The surface that the binder covered on its target, a DUF3168 domain-containing protein from Clostridium, had two parts: an exposed strand edge with its adjoining loop, and a helix face rich in nonpolar side chains.

Target sequence: MNKLTLYYDELEKVLPTATTYIEPTFKFTGDNLAIEVKIGEDIQDLSYYEGITLVIRVVGIIEQQFDIINKTFEIDKLVNNFKFSNLDRIVRENIYYSNYIDKDKFNTVLMYKIRNYK

Starting minibinder, 64 residues: GTIKFTEKVTPNGDGFTYTVTVTFDKDELSFKIIIIEEEELSEDELEAIAEAQIDLVEKVLASQ

This is the structural model for those sequences.
């Protein structure tokens, strides 16, 4: 099994409403928040270490900023130090939380590494 | 205490990007607020935006 497939499959159980792509037609009505998971966009592969980037983005309307930030730190509690079945482990980047506004949407970003010592 | 560190980046002809790095020394949390504007912000305007975001993050962390 490809490692990325294992990571996506097991994270889906932790974050069942998350997707790998937020469709442009996603409806932000009511209290809907979009959660995007991207794994492996950067890979650090050294002789003694492999670090695979994990990025989680939470998106919603600007009026929902508190709820978006709150969901973000709830996700962090579930994801930080999570151990996959292959014993790889999620660890935070040094600066692991950021936010920005893109057009009319508030975005938060969580940055992690999936870490394996060889 | 809260420590703020602002870095301004001005791309060629694309307006202004501000990255505010915030450190909560009690929680040892550092995070970034990225502010993108077409026109240059005053120091007072930038501070107001950053403080509002800092206040929201603090309120969230306190509620959890």
């Amino acid at each position: 099994m490809n490692k990325l497939t294992l990571y996506y499959d097991e994270l889906e159980k932790v974050l069942p409403t998350a997707t790998t792509y937020i469709e442009p037609t996603f409806k932000f009505t009511g209290d809907n928040l979009a959660i995007e998971v991207k794994i492996g966009e950067d890979i650090q592969d050294l002789s003694y270490y492999e670090g695979i980037t994990l990025v989680i983005r939470v998106v919603g309307i600007i009026e929902q900023q508190f709820d978006i930030i709150n969901k973000t730190f709830e996700i962090d509690k579930l994801v930080n130090n999570f151990k996959f079945s292959n014993l790889d482990r999620i660890v935070r980047e040094n600066i692991y939380y950021s936010n920005y506004i893109d057009k009319d949407k508030f975005n938060t970003v969580l940055m992690y590494k999936i870490r394996n010592y060889k | 205490g809260t420590i703020k560190f602002t870095e301004k980046v001005t791309p060629n002809g694309d307006g202004f990007t501000y990255t505010v790095t915030v450190t909560f020394d009690k929680d040892e949390l550092s995070f970034k607020i990225i502010i993108i504007e077409e026109e240059e912000l005053s120091e007072d305007e930038l501070e107001a935006i950053a403080e509002a975001q800092i206040d929201l993050v603090e309120k969230v962390l306190a509620s959890q």

At the start, the binder's third strand paired with the target's edge, with backbone hydrogen bonds from binder Lys32 and Ile34 to target Tyr97 and Asn99. The binder's helix lay against target Phe66, Ile69 and Phe73. Every structure and binding outcome here was computed, not measured.

The first design changed binder leucine 29 to phenylalanine and isoleucine 36 to histidine, and showed a predicted gain in affinity over the start. On the third strand, Leu29 had touched target Tyr96, whereas Phe29 also reached target Phe73. His36 had no lasting contact, so aromatic bridging was the likelier, though unisolated, cause. Both edits were carried forward in the running best.

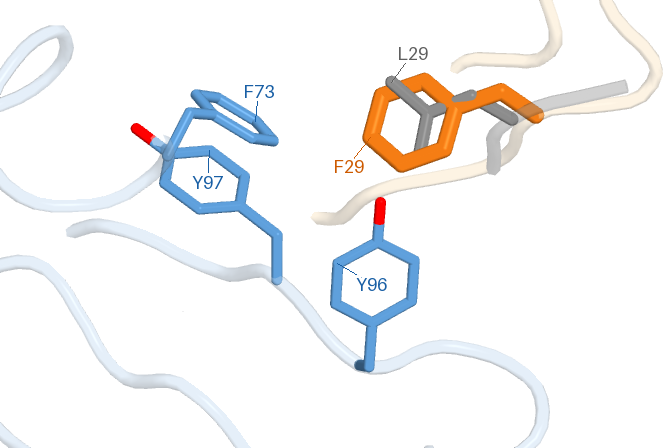
Leucine 29 to phenylalanine near target Phe73, Tyr96 and Tyr97, with the old side chain gray, the new orange and target residues blue. In every panel, a dashed line is a polar contact in that particular model; the discussion ignores those that don't recur across predictions.

Introduced into the running best, isoleucine 34 to lysine and leucine 56 to methionine produced a loss in predicted binding. Lys34 kept the backbone bond to target Asn99, and Met56, on the helix, still met target Gln65, Phe66 and Ile69. The contacts did not explain the loss.

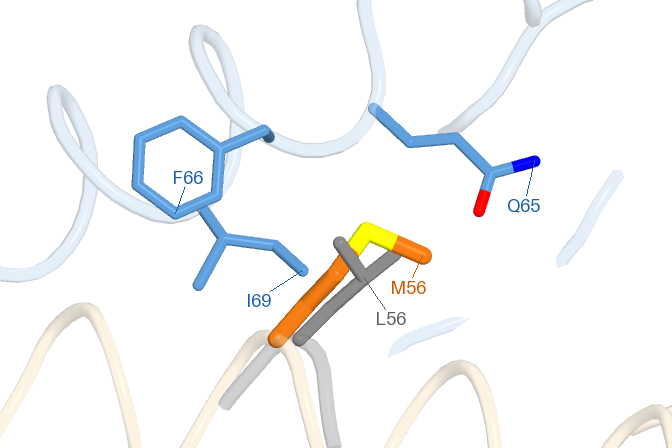
Leucine 56 to methionine beside target Gln65, Phe66 and Ile69.

Changing phenylalanine 29 to tryptophan and isoleucine 33 to threonine seemed to hurt predicted binding badly. Phe29 had bridged target Phe73 and Tyr96, while Ile33 only grazed target Asn99. The variant could not be placed reliably. Tryptophan may have been too bulky, or threonine too polar for its strand position.

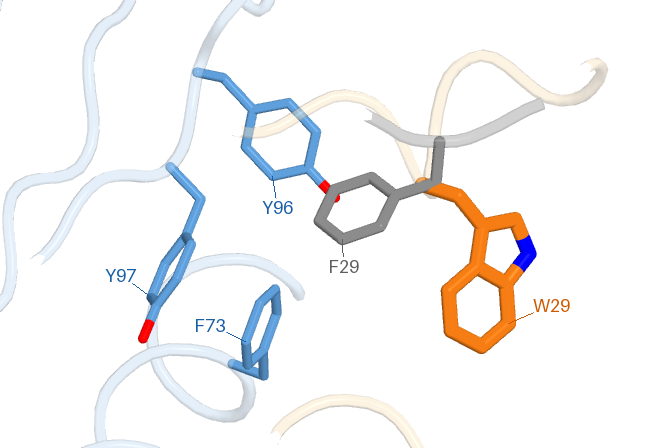
Phenylalanine 29 to tryptophan near target Phe73, Tyr96 and Tyr97.

What threonine 10 to aspartate and serine 42 to threonine produced was essentially unaltered predicted binding. These positions, on the binder's first strand and in a loop, engaged the target neither before nor after. The edits were not kept.

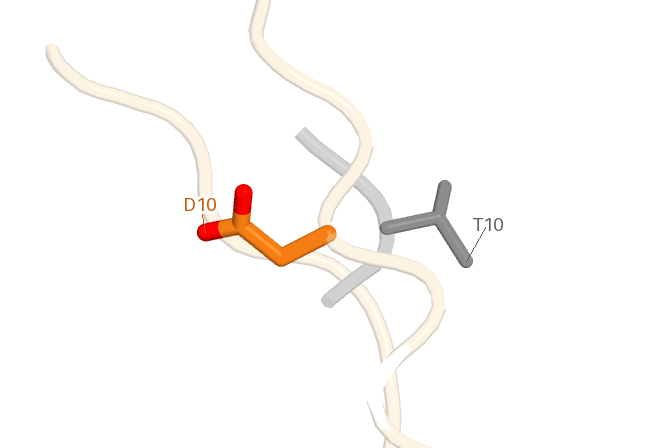
Threonine 10 to aspartate, with no target residue near enough to draw.

Compared with the running best, the design carrying serine 30 to glutamate, isoleucine 34 to lysine and leucine 56 to methionine showed a large loss of predicted affinity. Ser30 had rested against target Ile95, which Glu30 only brushed. Lys34 added contact with target Tyr100, and Met56 kept leucine's partners. Such small shifts left the size of the loss unexplained.

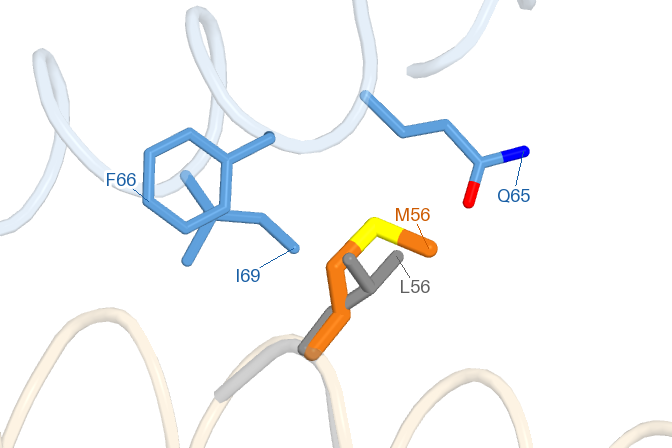
Leucine 56 to methionine against target Gln65, Phe66 and Ile69.

Introducing serine 30 to glutamate and glutamate 37 to aspartate produced no net change in modelled binding. Glu30 lay against target Ile95 as serine had, and position 37, further along the strand, stayed out of the interface. Glutamate therefore seemed tolerable at position 30, although the running best stood.

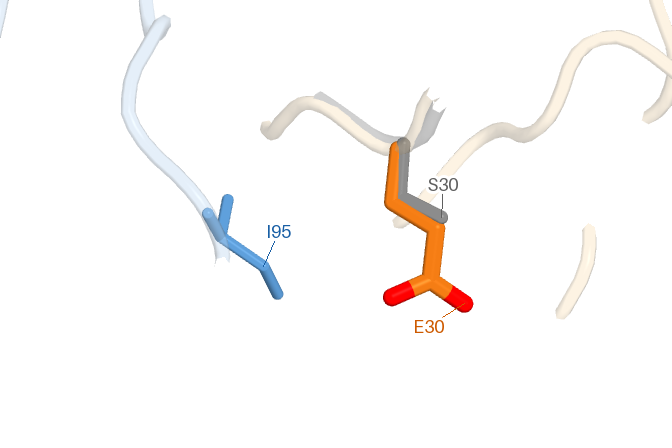
Serine 30 to glutamate beside target Ile95.

Changing isoleucine 34 to lysine, serine 42 to threonine and leucine 56 to methionine appeared to hurt predicted binding. Lys34 preserved the strand pairing and Thr42 made no contact, but Met56 lost target Phe66. Flexible methionine perhaps filled this nonpolar patch less snugly than branched leucine, though lysine could also have contributed.

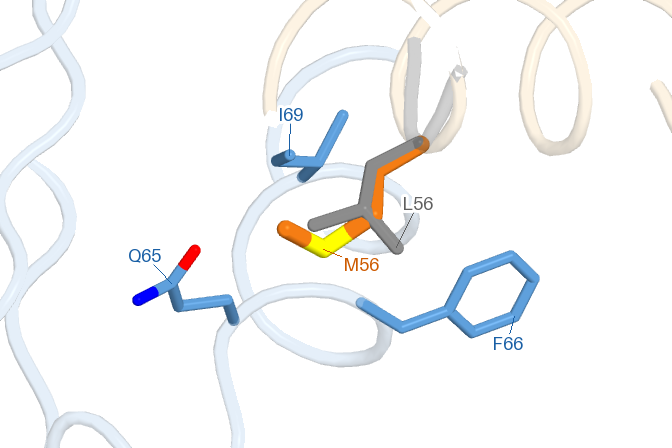
Leucine 56 to methionine with target Gln65, Phe66 and Ile69.

What phenylalanine 31 to leucine and glutamine 53 to threonine produced was far weaker predicted binding, with no dependable placement. Phe31 had leaned on target Tyr97, while Gln53, on the helix, hydrogen-bonded to target Gln65 and Asn99 and touched Phe106. Leucine lacks the aromatic face, and threonine was probably too short to link the target's helix and strand.

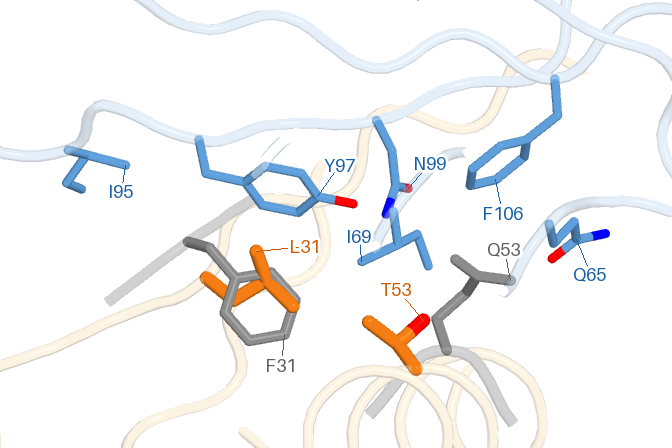
Phenylalanine 31 to leucine and glutamine 53 to threonine, overlaid on the earlier pose near target Gln65, Tyr97, Asn99 and Phe106.

Against the running best, the binder carrying isoleucine 33 to glutamine and glutamine 64 to tyrosine showed a steep fall in predicted affinity. Position 33 still only grazed target Asn99. The terminal Gln64 had hydrogen-bonded to target Asn70 and Lys77, whereas Tyr64 engaged target Phe73, Asp76 and Lys77. Binder Gln53 also lost its bond to target Asn99. The new contacts apparently could not replace the old ones.

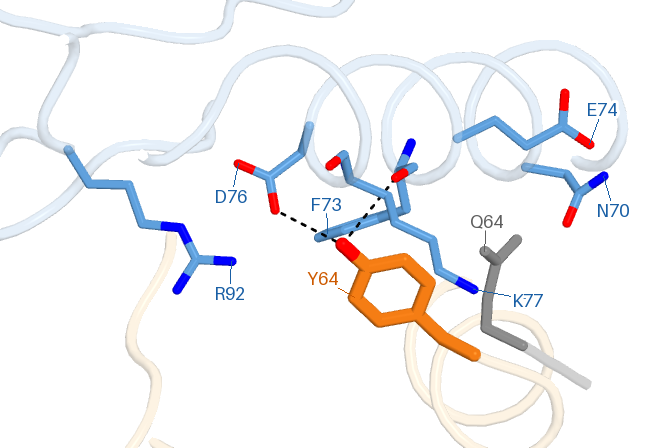
Glutamine 64 to tyrosine among target Asn70, Phe73, Asp76 and Lys77.

Added to the running best, threonine 10 to aspartate, serine 30 to glutamate and leucine 56 to methionine produced a loss in computed binding. Contacts at the edited positions were unchanged and offered no explanation. Because Asp10 and Glu30 had each appeared in a neutral design, suspicion fell on Met56.

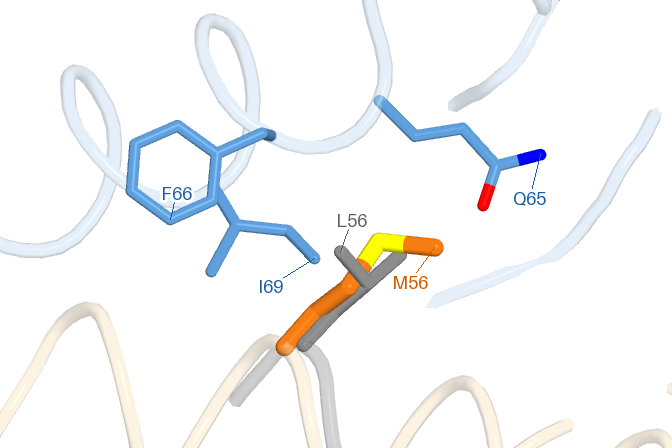
Leucine 56 to methionine facing target Gln65, Phe66 and Ile69.

The helix edits glutamine 53 to methionine, lysine 59 to arginine and leucine 61 to valine seemed to hurt predicted binding severely, leaving no trustworthy complex. Methionine could not reproduce glutamine's hydrogen bonds to target Gln65 and Asn99, and valine may have fallen short of target Phe73, which Leu61 had touched. Lys59 had only skimmed target Phe66.

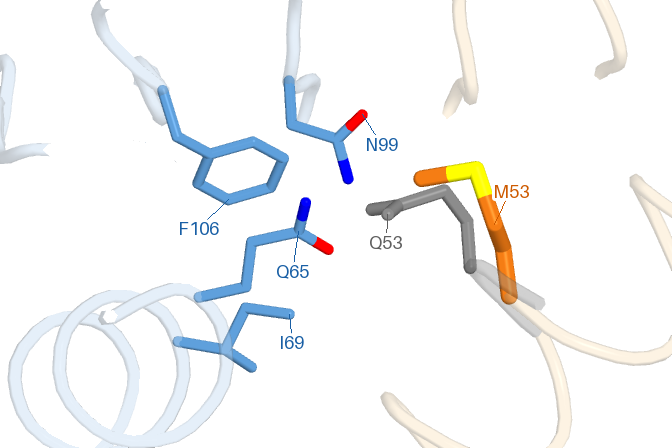
Glutamine 53 to methionine near target Gln65, Ile69, Asn99 and Phe106.

What lysine 32 to asparagine, isoleucine 34 to aspartate and leucine 56 to arginine produced was much weaker modelled binding, and the binder's position became uncertain. Lys32 and Ile34 had paired with the target's strand, and aspartate is a poor strand former. Arginine also brought charge to where leucine had met target Phe66 and Ile69. Either could have disrupted the interface.

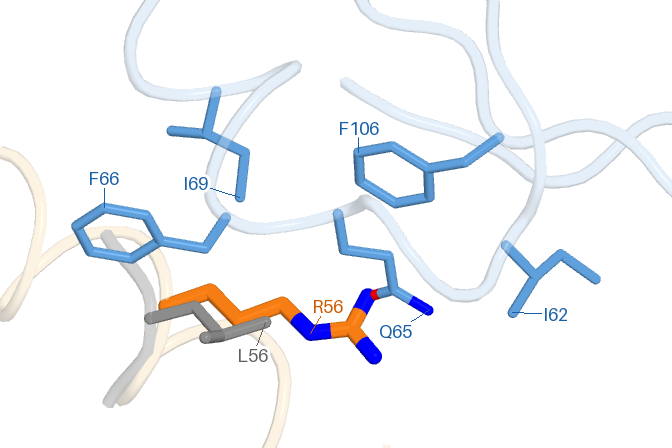
Leucine 56 to arginine, overlaid on the earlier pose near target Gln65, Phe66 and Ile69.

Relative to the running best, the design with serine 30 to leucine and valine 57 to phenylalanine showed a large drop in predicted affinity. Leu30 still touched target Ile95. On the helix, Phe57 exchanged target Ile69 for Phe73 and Tyr97, while binder Leu61 lost target Phe73 and binder Gln64 lost its bond to the backbone of target Asn70. The larger ring may have crowded out its neighbours.

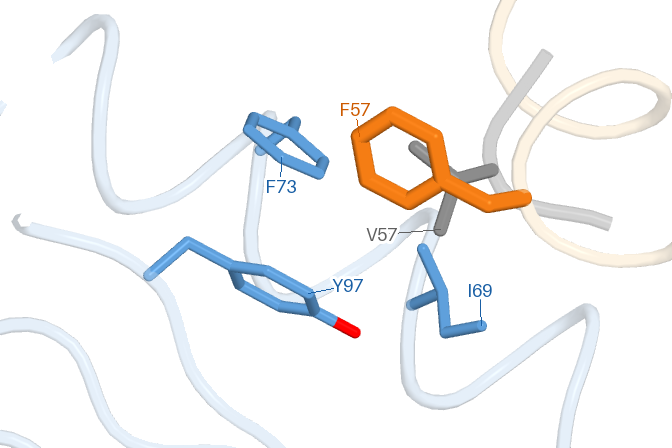
Valine 57 to phenylalanine among target Ile69, Phe73 and Tyr97.

Introducing lysine 32 to asparagine and alanine 48 to glutamate left predicted binding about the same, and neither was kept. Asn32 touched target Ser98 instead of Ile95 but retained the backbone bonds to target Tyr97 and Asn99. Glu48, on the helix, stayed clear of the target. Position 32 plausibly contributed mainly through its backbone.

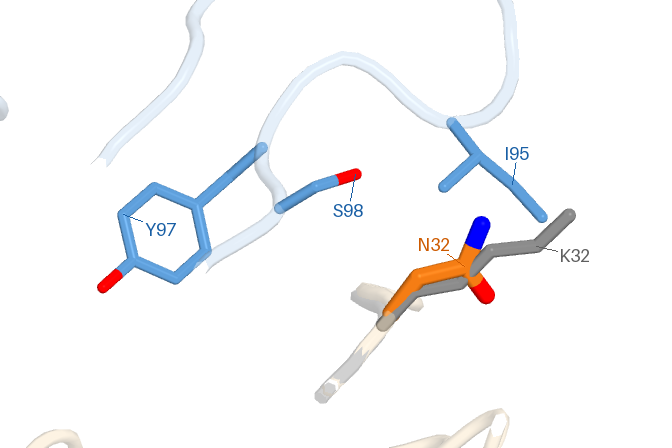
Lysine 32 to asparagine beside target Ile95, Tyr97 and Ser98.

Changing phenylalanine 29 to serine, lysine 32 to glutamate and isoleucine 33 to methionine appeared to hurt predicted binding greatly, and no reliable arrangement emerged. Serine removed the ring that had spanned target Phe73 and Tyr96. That was a plausible cause, but it could not be separated from the charge reversal or the methionine on the same strand.

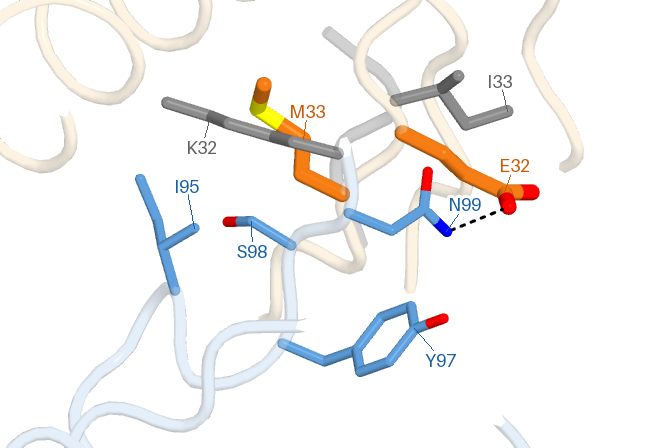
Lysine 32 to glutamate and isoleucine 33 to methionine along target Ile95, Tyr97, Ser98 and Asn99.

What isoleucine 33 to leucine, glutamine 53 to methionine and glutamine 64 to lysine produced was far weaker computed binding, without a credible placement. Ile33 had made little contact, but the glutamines had hydrogen-bonded to target Gln65, Asn99, Asn70 and Lys77. Losing both amides, which can donate and accept hydrogen bonds, probably loosened the helix from the target.

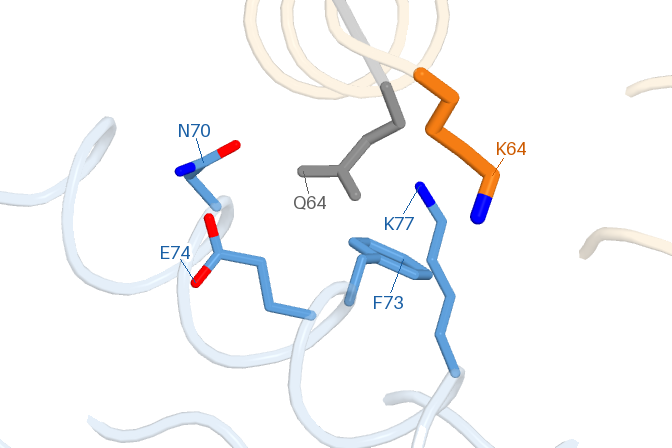
Glutamine 64 to lysine, overlaid on the earlier pose near target Asn70, Phe73, Glu74 and Lys77.

Compared with the running best, the binder carrying phenylalanine 29 to isoleucine and glutamine 64 to asparagine showed a large loss of predicted affinity. Ile29 kept target Tyr96 but lost Phe73, and Asn64 held target Lys77 but no longer bonded to Asn70. Both replacements seemed to lack reach, even though asparagine preserved the amide.

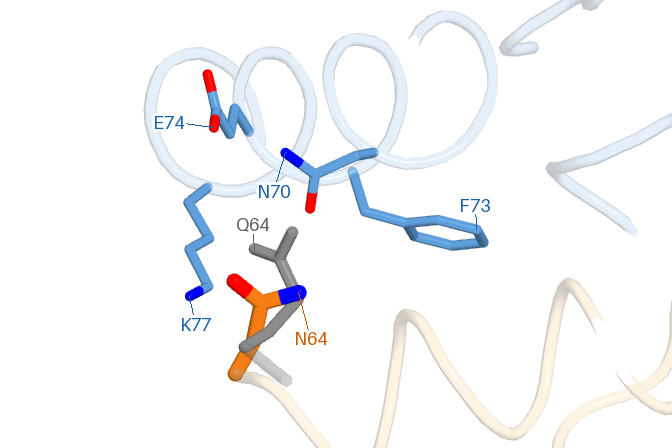
Glutamine 64 to asparagine near target Asn70, Phe73, Glu74 and Lys77.

Placed in the running best, isoleucine 33 to glutamine, isoleucine 34 to histidine and lysine 59 to isoleucine produced a loss in predicted binding. Gln33 and Ile59 made fuller contact with target Asn99 and Phe66, respectively, and His34 kept the backbone pairing. However, binder Leu56 lost target Phe66, and binder Gln64 lost its bond to the backbone of target Asn70, which perhaps outweighed those additions.

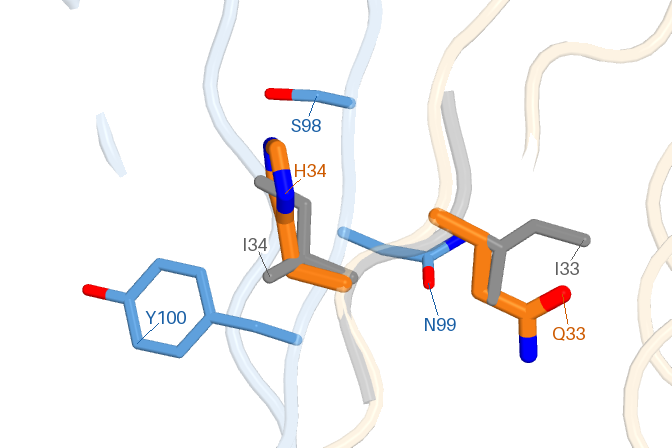
Isoleucine 34 to histidine and isoleucine 33 to glutamine beside target Ser98, Asn99 and Tyr100.

Changing valine 20 to threonine, serine 30 to glutamate and glutamate 37 to aspartate seemed to help predicted binding, and all three were kept. Where Ser30 had touched target Ile95, Glu30 formed backbone and side-chain hydrogen bonds with target Asn94, extending the pairing. Binder Phe29 left target Phe73 for Arg92, Glu93 and Asn94, while keeping Tyr96. The other two edits had been neutral together, so Thr20, on the second strand, apparently made the difference in this combination. Like Asp37, it had no lasting target contact, so its effect was presumably indirect.

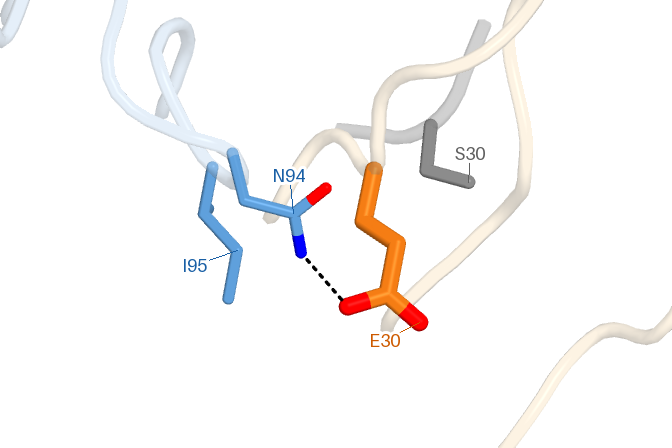
Serine 30 to glutamate beside target Asn94 and Ile95.

That design was the best overall, with predicted binding far better than the start. It carried Thr20, Phe29, Glu30, His36 and Asp37.

Final sequence: GTIKFTEKVTPNGDGFTYTTTVTFDKDEFEFKIIIHDEEELSEDELEAIAEAQIDLVEKVLASQ

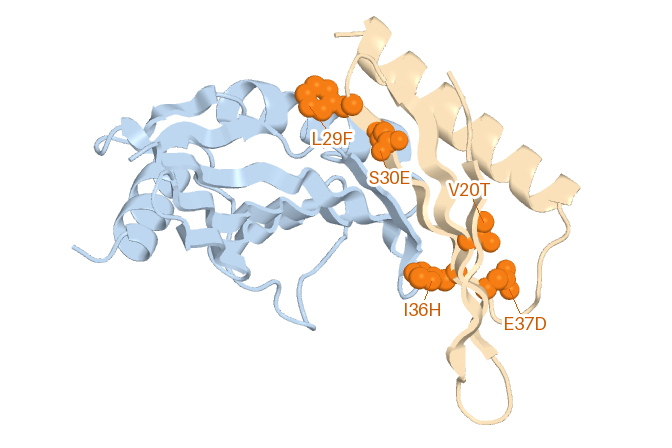
The final complex, with the target pale blue, the binder pale orange and side chains that differ from the start as orange spheres.

For this target, the predictions favored a binder strand whose backbone paired with target Asn94, Tyr97 and Asn99 through positions 30, 32 and 34. Beside that pairing, they favored phenylalanine at binder positions 29 and 31, against the target's loop and aromatic residues. Glutamate suited position 30 in the final combination, and position 32 accepted lysine or asparagine.

On the binder's helix, they favored modest aliphatic side chains, with Leu56, Val57, Val60 and Leu61 covering target Phe66, Ile69 and Phe73. Long amides flanked this patch: binder Gln53 reached target Gln65 and Asn99, and binder Gln64 reached target Asn70 and Lys77.

Because edits came in groups, the warnings remain inferences. The predictions disfavored replacing either glutamine, putting methionine or arginine at 56, enlarging 57 to phenylalanine, exchanging the isoleucines at 33 and 34, or swapping Phe29 for tryptophan or something smaller.